# Side-chain requirements for a nanobody against a DUF5666 protein

The site on this DUF5666 domain-containing protein from Verrucomicrobiae poses a mixed chemical problem: its nonpolar side chains lie among lysines and exposed backbone groups. A binder must cover the nonpolar surface while leaving polar groups with partners or access to water.

Target sequence: MKKLIALAAALMVANASYAGCGLKVPVSGEVKAYSAEKKELTVGTTAVTLAATVKITDAQGKEVKAADLVGKKVTVSTDKHNKKGESVAIQK

Starting nanobody, numbered sequentially: QVQLQESGGGLVQAGGSLRLSCAASGTISTIEYMGWYRQAPGKEREFVATIDRGGVALYADSVKGRFTISRDNAKNTVYLQMNSLKPEDTAVYYCAVALDYDSDEDYWGQGTQVTVSS

All complexes are modeled, and all binding outcomes are predicted from them rather than measured. Each variant is made from the best design so far, the incumbent, and compared with it.

## CDR3 and the target's lysines

L58F/A96T/D106R replaces the binder's Leu58, which lies against target Val25, Pro26 and Ser77, and Ala96, which grazes target Leu23. It also replaces Asp106, which touches Leu23 and pairs with target Lys80. Carrying these replacements, the modeled complex appears far less stable than the incumbent's. No reliable pose emerges, but arginine plausibly turns the attraction to Lys80 into repulsion.

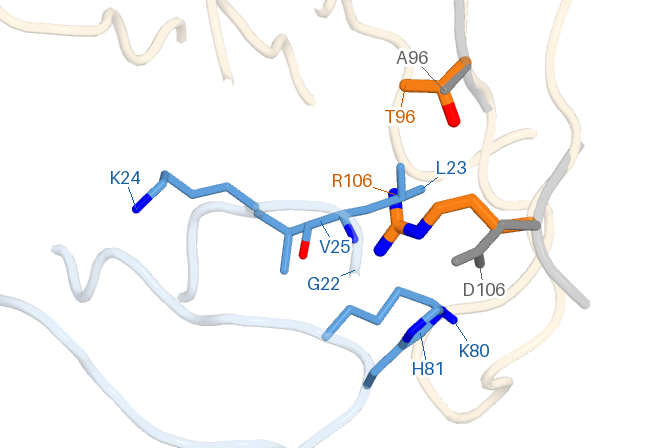
D106R and A96T are overlaid on the earlier pose near target Leu23 and Lys80, with old side chains gray, new ones orange and target residues blue. Dashes in these pictures mark polar contacts in a single prediction; the discussion ignores those that don't recur across predictions.

T50Q/Y101D/S103Y alters Thr50 and Ser103, which hydrogen-bond to target Lys24 and Lys80 respectively, and Tyr101, which covers target Val25, Val27, Thr46, Thr78 and Lys83. By the model's reckoning, this variant is a far weaker binder. Its placement is uncertain, though aspartate seems ill suited to covering valines.

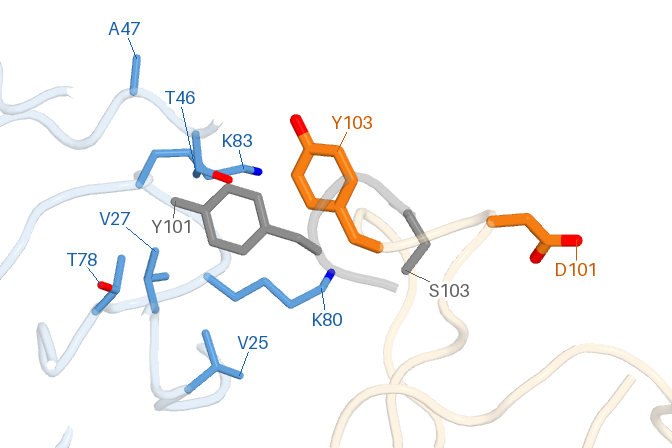
Y101D and S103Y are overlaid on the earlier pose near target Val27 and Lys80.

Y33F/D52N/Y101F/D102Y changes Tyr101 along with Tyr33, which rests on target Val25 and Pro26, Asp52, also on Pro26, and Asp102, which grazes target Lys83. With these replacements, the nanobody is predicted to bind more tightly and becomes the incumbent.

In a shifted pose, Asn52 hydrogen-bonds to target Ser28 and the Pro26 backbone, probably helped by an amide that can donate hydrogen bonds. Phe33 keeps the old contacts, while Phe101 trades target Val25 for Val48. Tyr102 meets target Thr46 and bonds to the Ala47 backbone, and binder Asp104 gains a salt bridge to Lys83. No single replacement can take the credit.

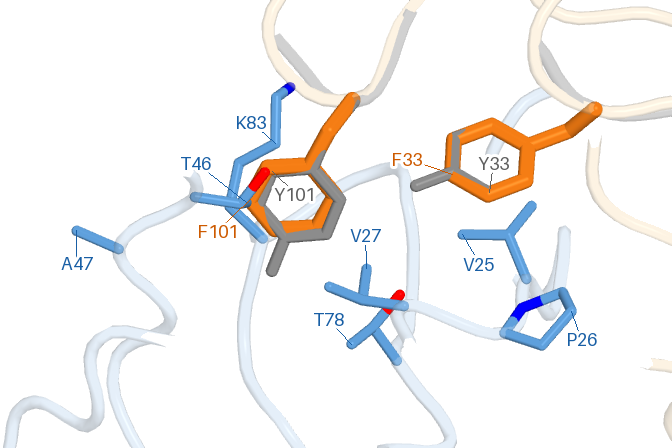
Y101F and Y33F appear near target Pro26 and Val27, with the old binder overlaid on the new pose.

## Position 101 and its surroundings

F33Y/L58I/F101R/D106P alters Phe33 and Leu58, both on target Val25 and Pro26, Phe101 on the patch around target Val27, and Asp106, the partner of target Lys80. Of the two designs, the incumbent is by far the better predicted binder. Tyr33 and Ile58 preserve their contacts, but Arg101 covers less of the patch and Pro106 cannot form the salt bridge. The pose shifts and binder Asn52 loses its hydrogen bonds, which probably adds to the cost.

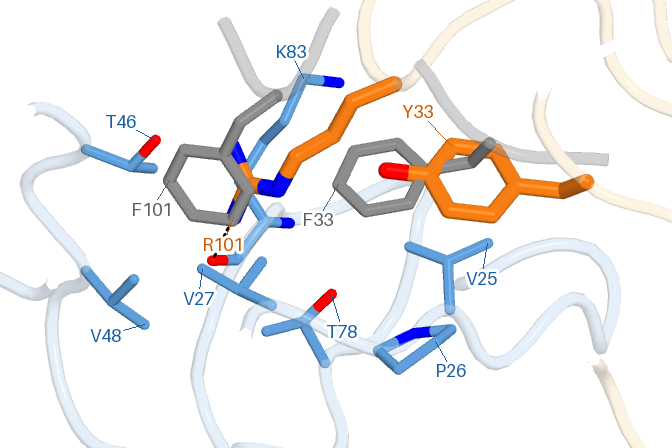
F101R and F33Y appear near target Pro26, Val27 and Lys83.

T50F/F101V/Y102P/D104E replaces the Phe101 ring and three polar contacts: Thr50 to the target's Lys24 backbone, Tyr102 to its Ala47 backbone and Asp104 to its Lys83. With this set included, the binder is expected to fall far short of the incumbent. The pose is unresolved; valine may be too short for the patch, and proline may distort CDR3.

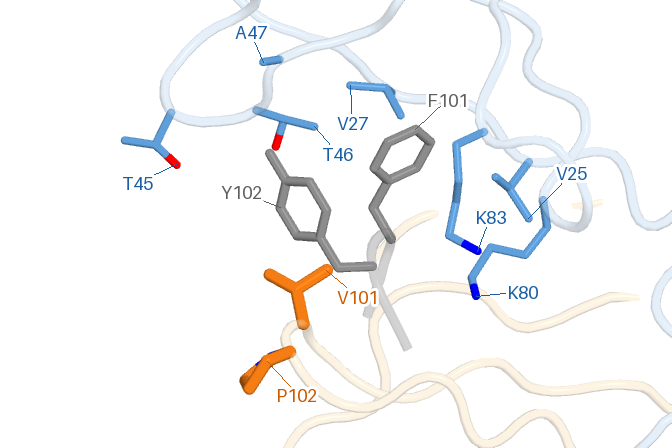
F101V and Y102P are overlaid on the earlier pose near target Val27 and Thr46.

V56H/D104Y/D106V changes Val56, which touches target Ser28 and Thr75, and the aspartates paired with target Lys83 and Lys80. The resulting modeled complex appears much less stable. In a shifted pose, His56 hydrogen-bonds to target Ser28 and Gln91, while Tyr104 and Val106 simply lie against the lysines. The lost charge pairing probably outweighs the new bonds.

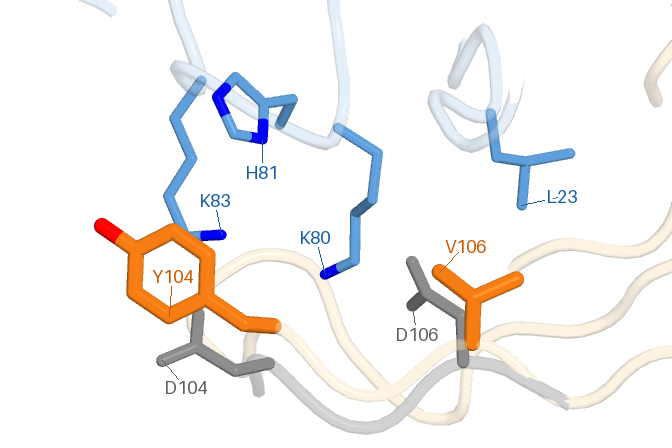
D106V and D104Y appear near target Lys80 and Lys83, with the old binder overlaid on the new pose.

N52T/F101Y/Y102D replaces Asn52, bonded to target Pro26 and Ser28, and restores the starting residues where Phe101 and Tyr102 meet target Thr46. The model rates this variant a far weaker binder. Tyr101 still covers much of the patch, but Thr52 makes neither hydrogen bond and Asp102 scarcely reaches the target, losses that likely explain the drop.

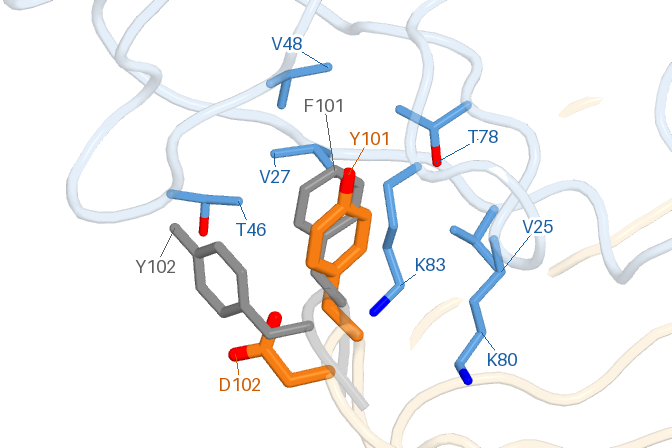
F101Y and Y102D appear near target Val27, Thr46 and Lys83.

F33Y/L58D/F101Y/Y102D repeats those two reversions, restores tyrosine over target Val25 and Pro26, and replaces Leu58, which spans target Lys24 to Pro26 and Ser77. The nanobody is predicted to bind less tightly. Both tyrosines stay in contact, whereas Asp58 only brushes Ser77 and Asp102 bonds through its backbone to target Lys83. Lost packing probably contributes, and retaining Asn52 may be why the decline is milder than in the preceding variant.

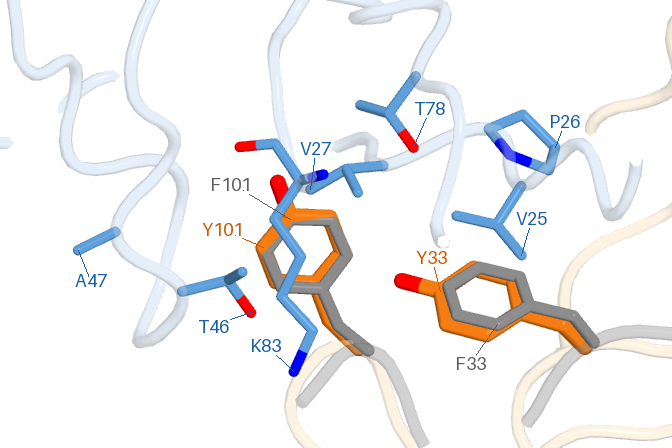
F101Y and F33Y appear near target Val25, Pro26 and Lys83.

## Position 58 and the CDR3 loop

L58Q/F101N/S103Y puts amides in place of Leu58 and Phe101, over target Pro26 and Val27 respectively, and enlarges Ser103, whose backbone bonds to target Lys80. Between variant and incumbent, the prediction strongly favors the incumbent. The model finds no dependable pose, possibly because two nonpolar anchors become polar together.

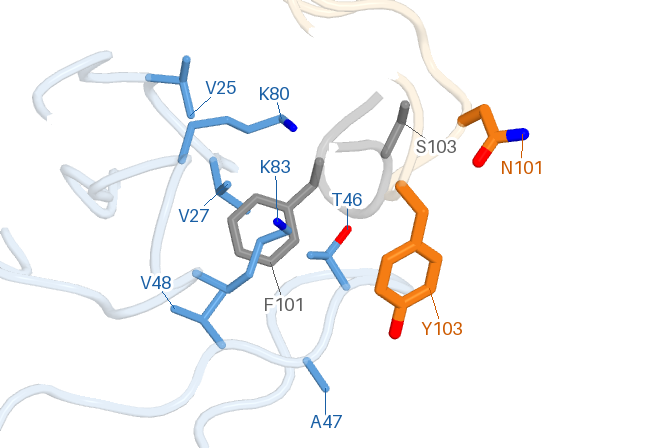
F101N and S103Y are overlaid on the earlier pose near target Val27 and Lys80.

L58R/S103D/D106W again changes Leu58 over target Pro26, together with Ser103 and Asp106, both partners of target Lys80. As long as it carries these replacements, the binder is expected to trail the incumbent widely. Its contacts are uncertain, but tryptophan cannot supply the salt bridge, and Arg58 may be repelled by target Lys24.

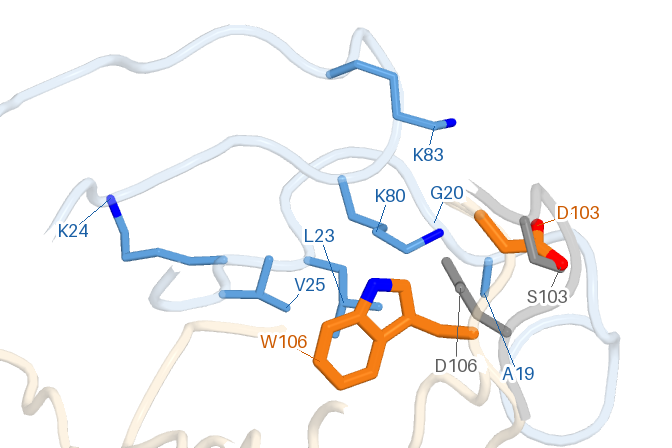
D106W and S103D are overlaid on the earlier pose near target Leu23 and Lys80.

I51M/L58F/D100K/F101D alters the same two nonpolar anchors, plus Ile51, which grazes target Pro26, and Asp100, whose backbone bonds to target Lys80. The modeled complex appears far less stable and has no settled pose. Aspartate on the valine patch and lysine near Lys80 are both plausible causes.

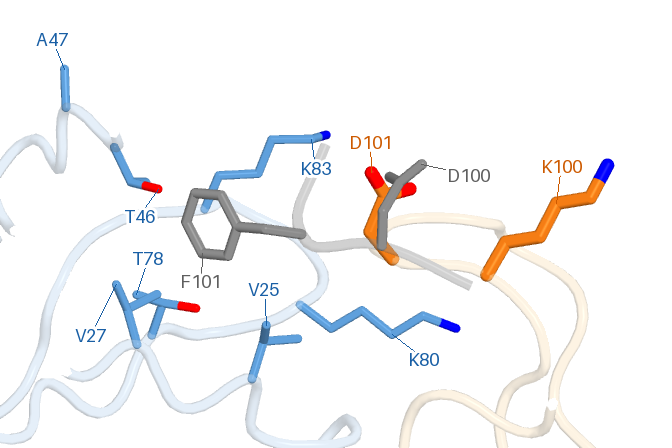
F101D and D100K appear near target Val27, Lys80 and Lys83.

## CDR1, CDR2 and the strand around target Pro26

T50M/V56Y/Y102G replaces Thr50, bonded to the target's Lys24 backbone, Val56, on its Ser28 and Thr75, and Tyr102, at its Thr46 and Ala47. By the model's reckoning, the variant is a stronger binder, and it becomes the incumbent.

The pose shifts, with Met50 lying across target Leu23, Val25 and Pro26, and Tyr56 touching target Ser28 and hydrogen-bonding to Gln91. Gly102 makes almost no contact. The hydrogen bonds from binder positions 50, 100 and 102 disappear, as does the Asp104 salt bridge. Broader CDR2 packing probably outweighs these losses, although the replacements are not tested separately.

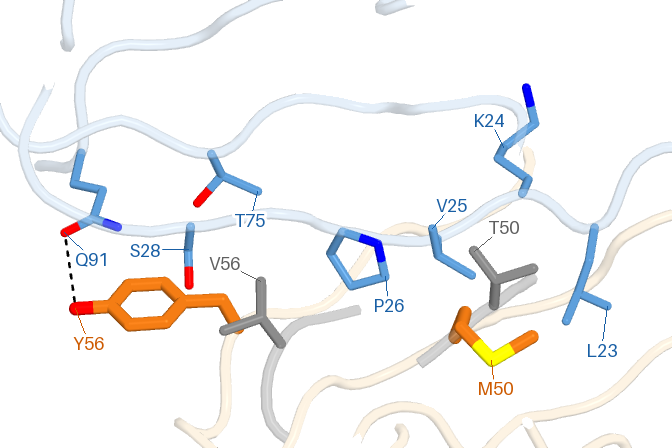
T50M and V56Y appear near target Leu23, Pro26, Ser28 and Gln91.

F33E/N52S/G102E changes Phe33, on target Val25 and Pro26, Asn52, bonded to target Pro26 and Ser28, and Gly102, which skims target Lys83. With these replacements, predicted binding is much less tight. No trustworthy pose results, but glutamate likely suits the nonpolar strand poorly, and serine may not reach asparagine's partners.

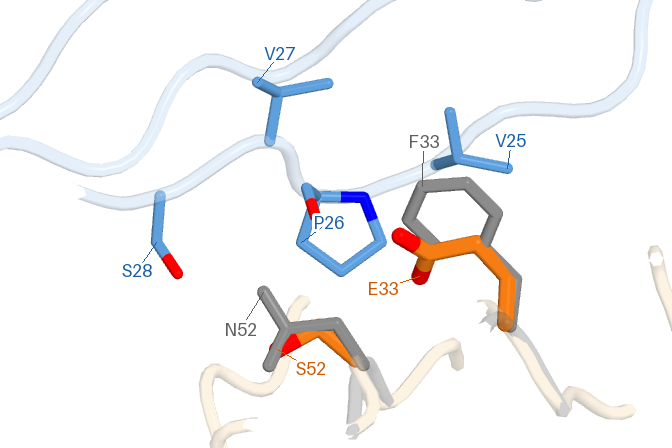
F33E and N52S are overlaid on the earlier pose near target Val25, Pro26 and Ser28.

## CDR3 and the polar rim

F33Y/F101G/D104N alters Phe33 on target Pro26, Phe101 on the valine patch, and Asp104, now without a steady partner. Of the two designs, the better predicted binder is the incumbent, by a wide margin. The pose shifts, Tyr33 keeps its contacts and Asn104 grazes target Lys80 and His81. Gly101 retains only a backbone bond to target Lys83, so the missing ring is the likeliest cause.

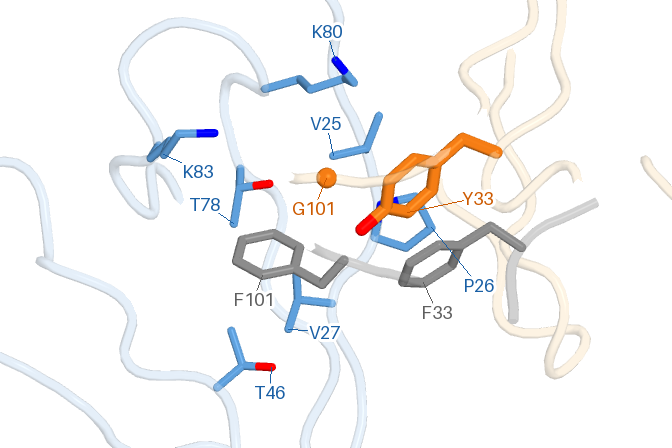
F101G and F33Y appear near target Val25, Val27 and Lys83.

N52V/Y56H/S103V/E105Y replaces Asn52 and Tyr56, which bond to target Ser28 and Gln91 respectively, along with Ser103, backbone-bonded to target Lys80, and Glu105, which brushes it. With this set included, the binder is expected to underperform the incumbent greatly. The pose is uncertain, though valine's inability to make asparagine's side-chain hydrogen bonds may contribute.

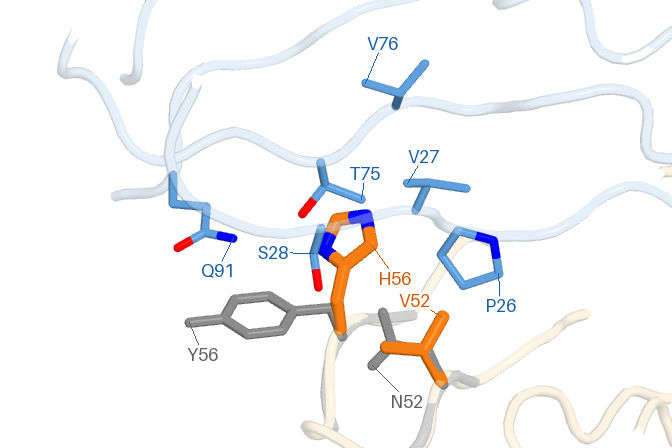
Y56H and N52V are overlaid on the earlier pose near target Pro26, Ser28 and Gln91.

I51L/S103G/D106Y changes Ile51, at the edge of target Pro26, and Ser103 and Asp106, which both hold target Lys80. Carrying these replacements, the modeled complex appears far less stable. Contacts cannot be assigned, but tyrosine removes the negative charge and glycine may loosen the loop.

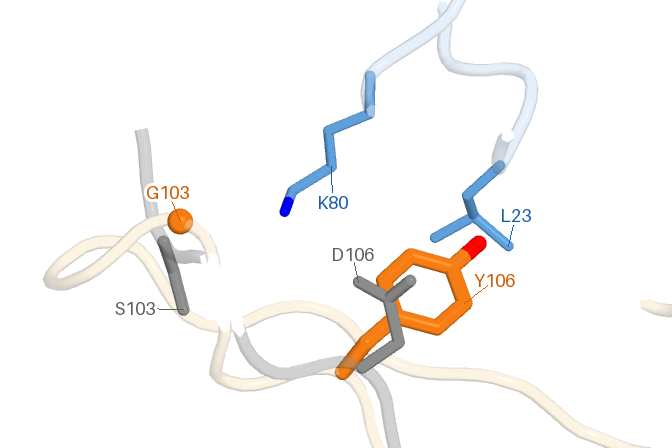
D106Y and S103G are overlaid on the earlier pose near target Leu23 and Lys80.

## The interface as a whole

The best design is Y33F/T50M/D52N/V56Y/Y101F/D102G, which has a confidently modeled interface and is predicted to outbind the starting nanobody.

Final sequence: QVQLQESGGGLVQAGGSLRLSCAASGTISTIEFMGWYRQAPGKEREFVAMINRGGYALYADSVKGRFTISRDNAKNTVYLQMNSLKPEDTAVYYCAVALDFGSDEDYWGQGTQVTVSS

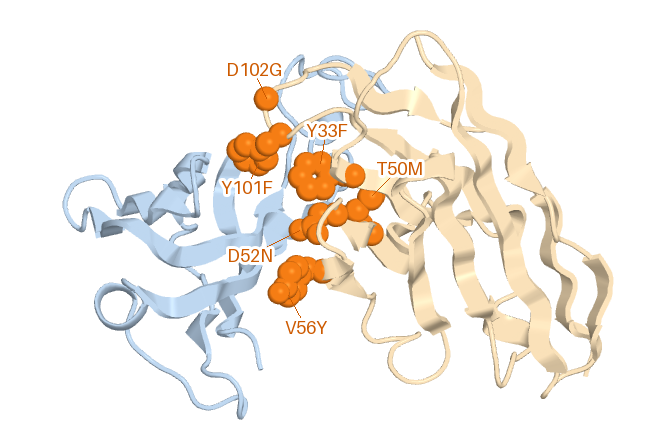
The final complex shows the target in pale blue and the binder in pale orange, with changed side chains as orange spheres.

The predictions favor nonpolar cover for target Leu23 to Pro26, supplied by binder Phe33, Met50 and Leu58 alongside the unvaried framework residues Tyr37, Phe47 and Trp108. They also favor an aromatic ring at binder position 101, over target Val27. Around this core, the preferred polar partners are Asn52 for the target's Pro26 backbone and Ser28, Tyr56 for its Gln91, and Asp106 and the Ser103 backbone for its Lys80. Binder position 102 can do without a side chain, at least alongside Met50 and Tyr56.

The predictions disfavor losing the ring at binder position 101, the negative charge at 106 or the amide at 52, as well as replacing Ser103 or placing charges at 33 or 58. Every variant combines several replacements, so these preferences remain inferences.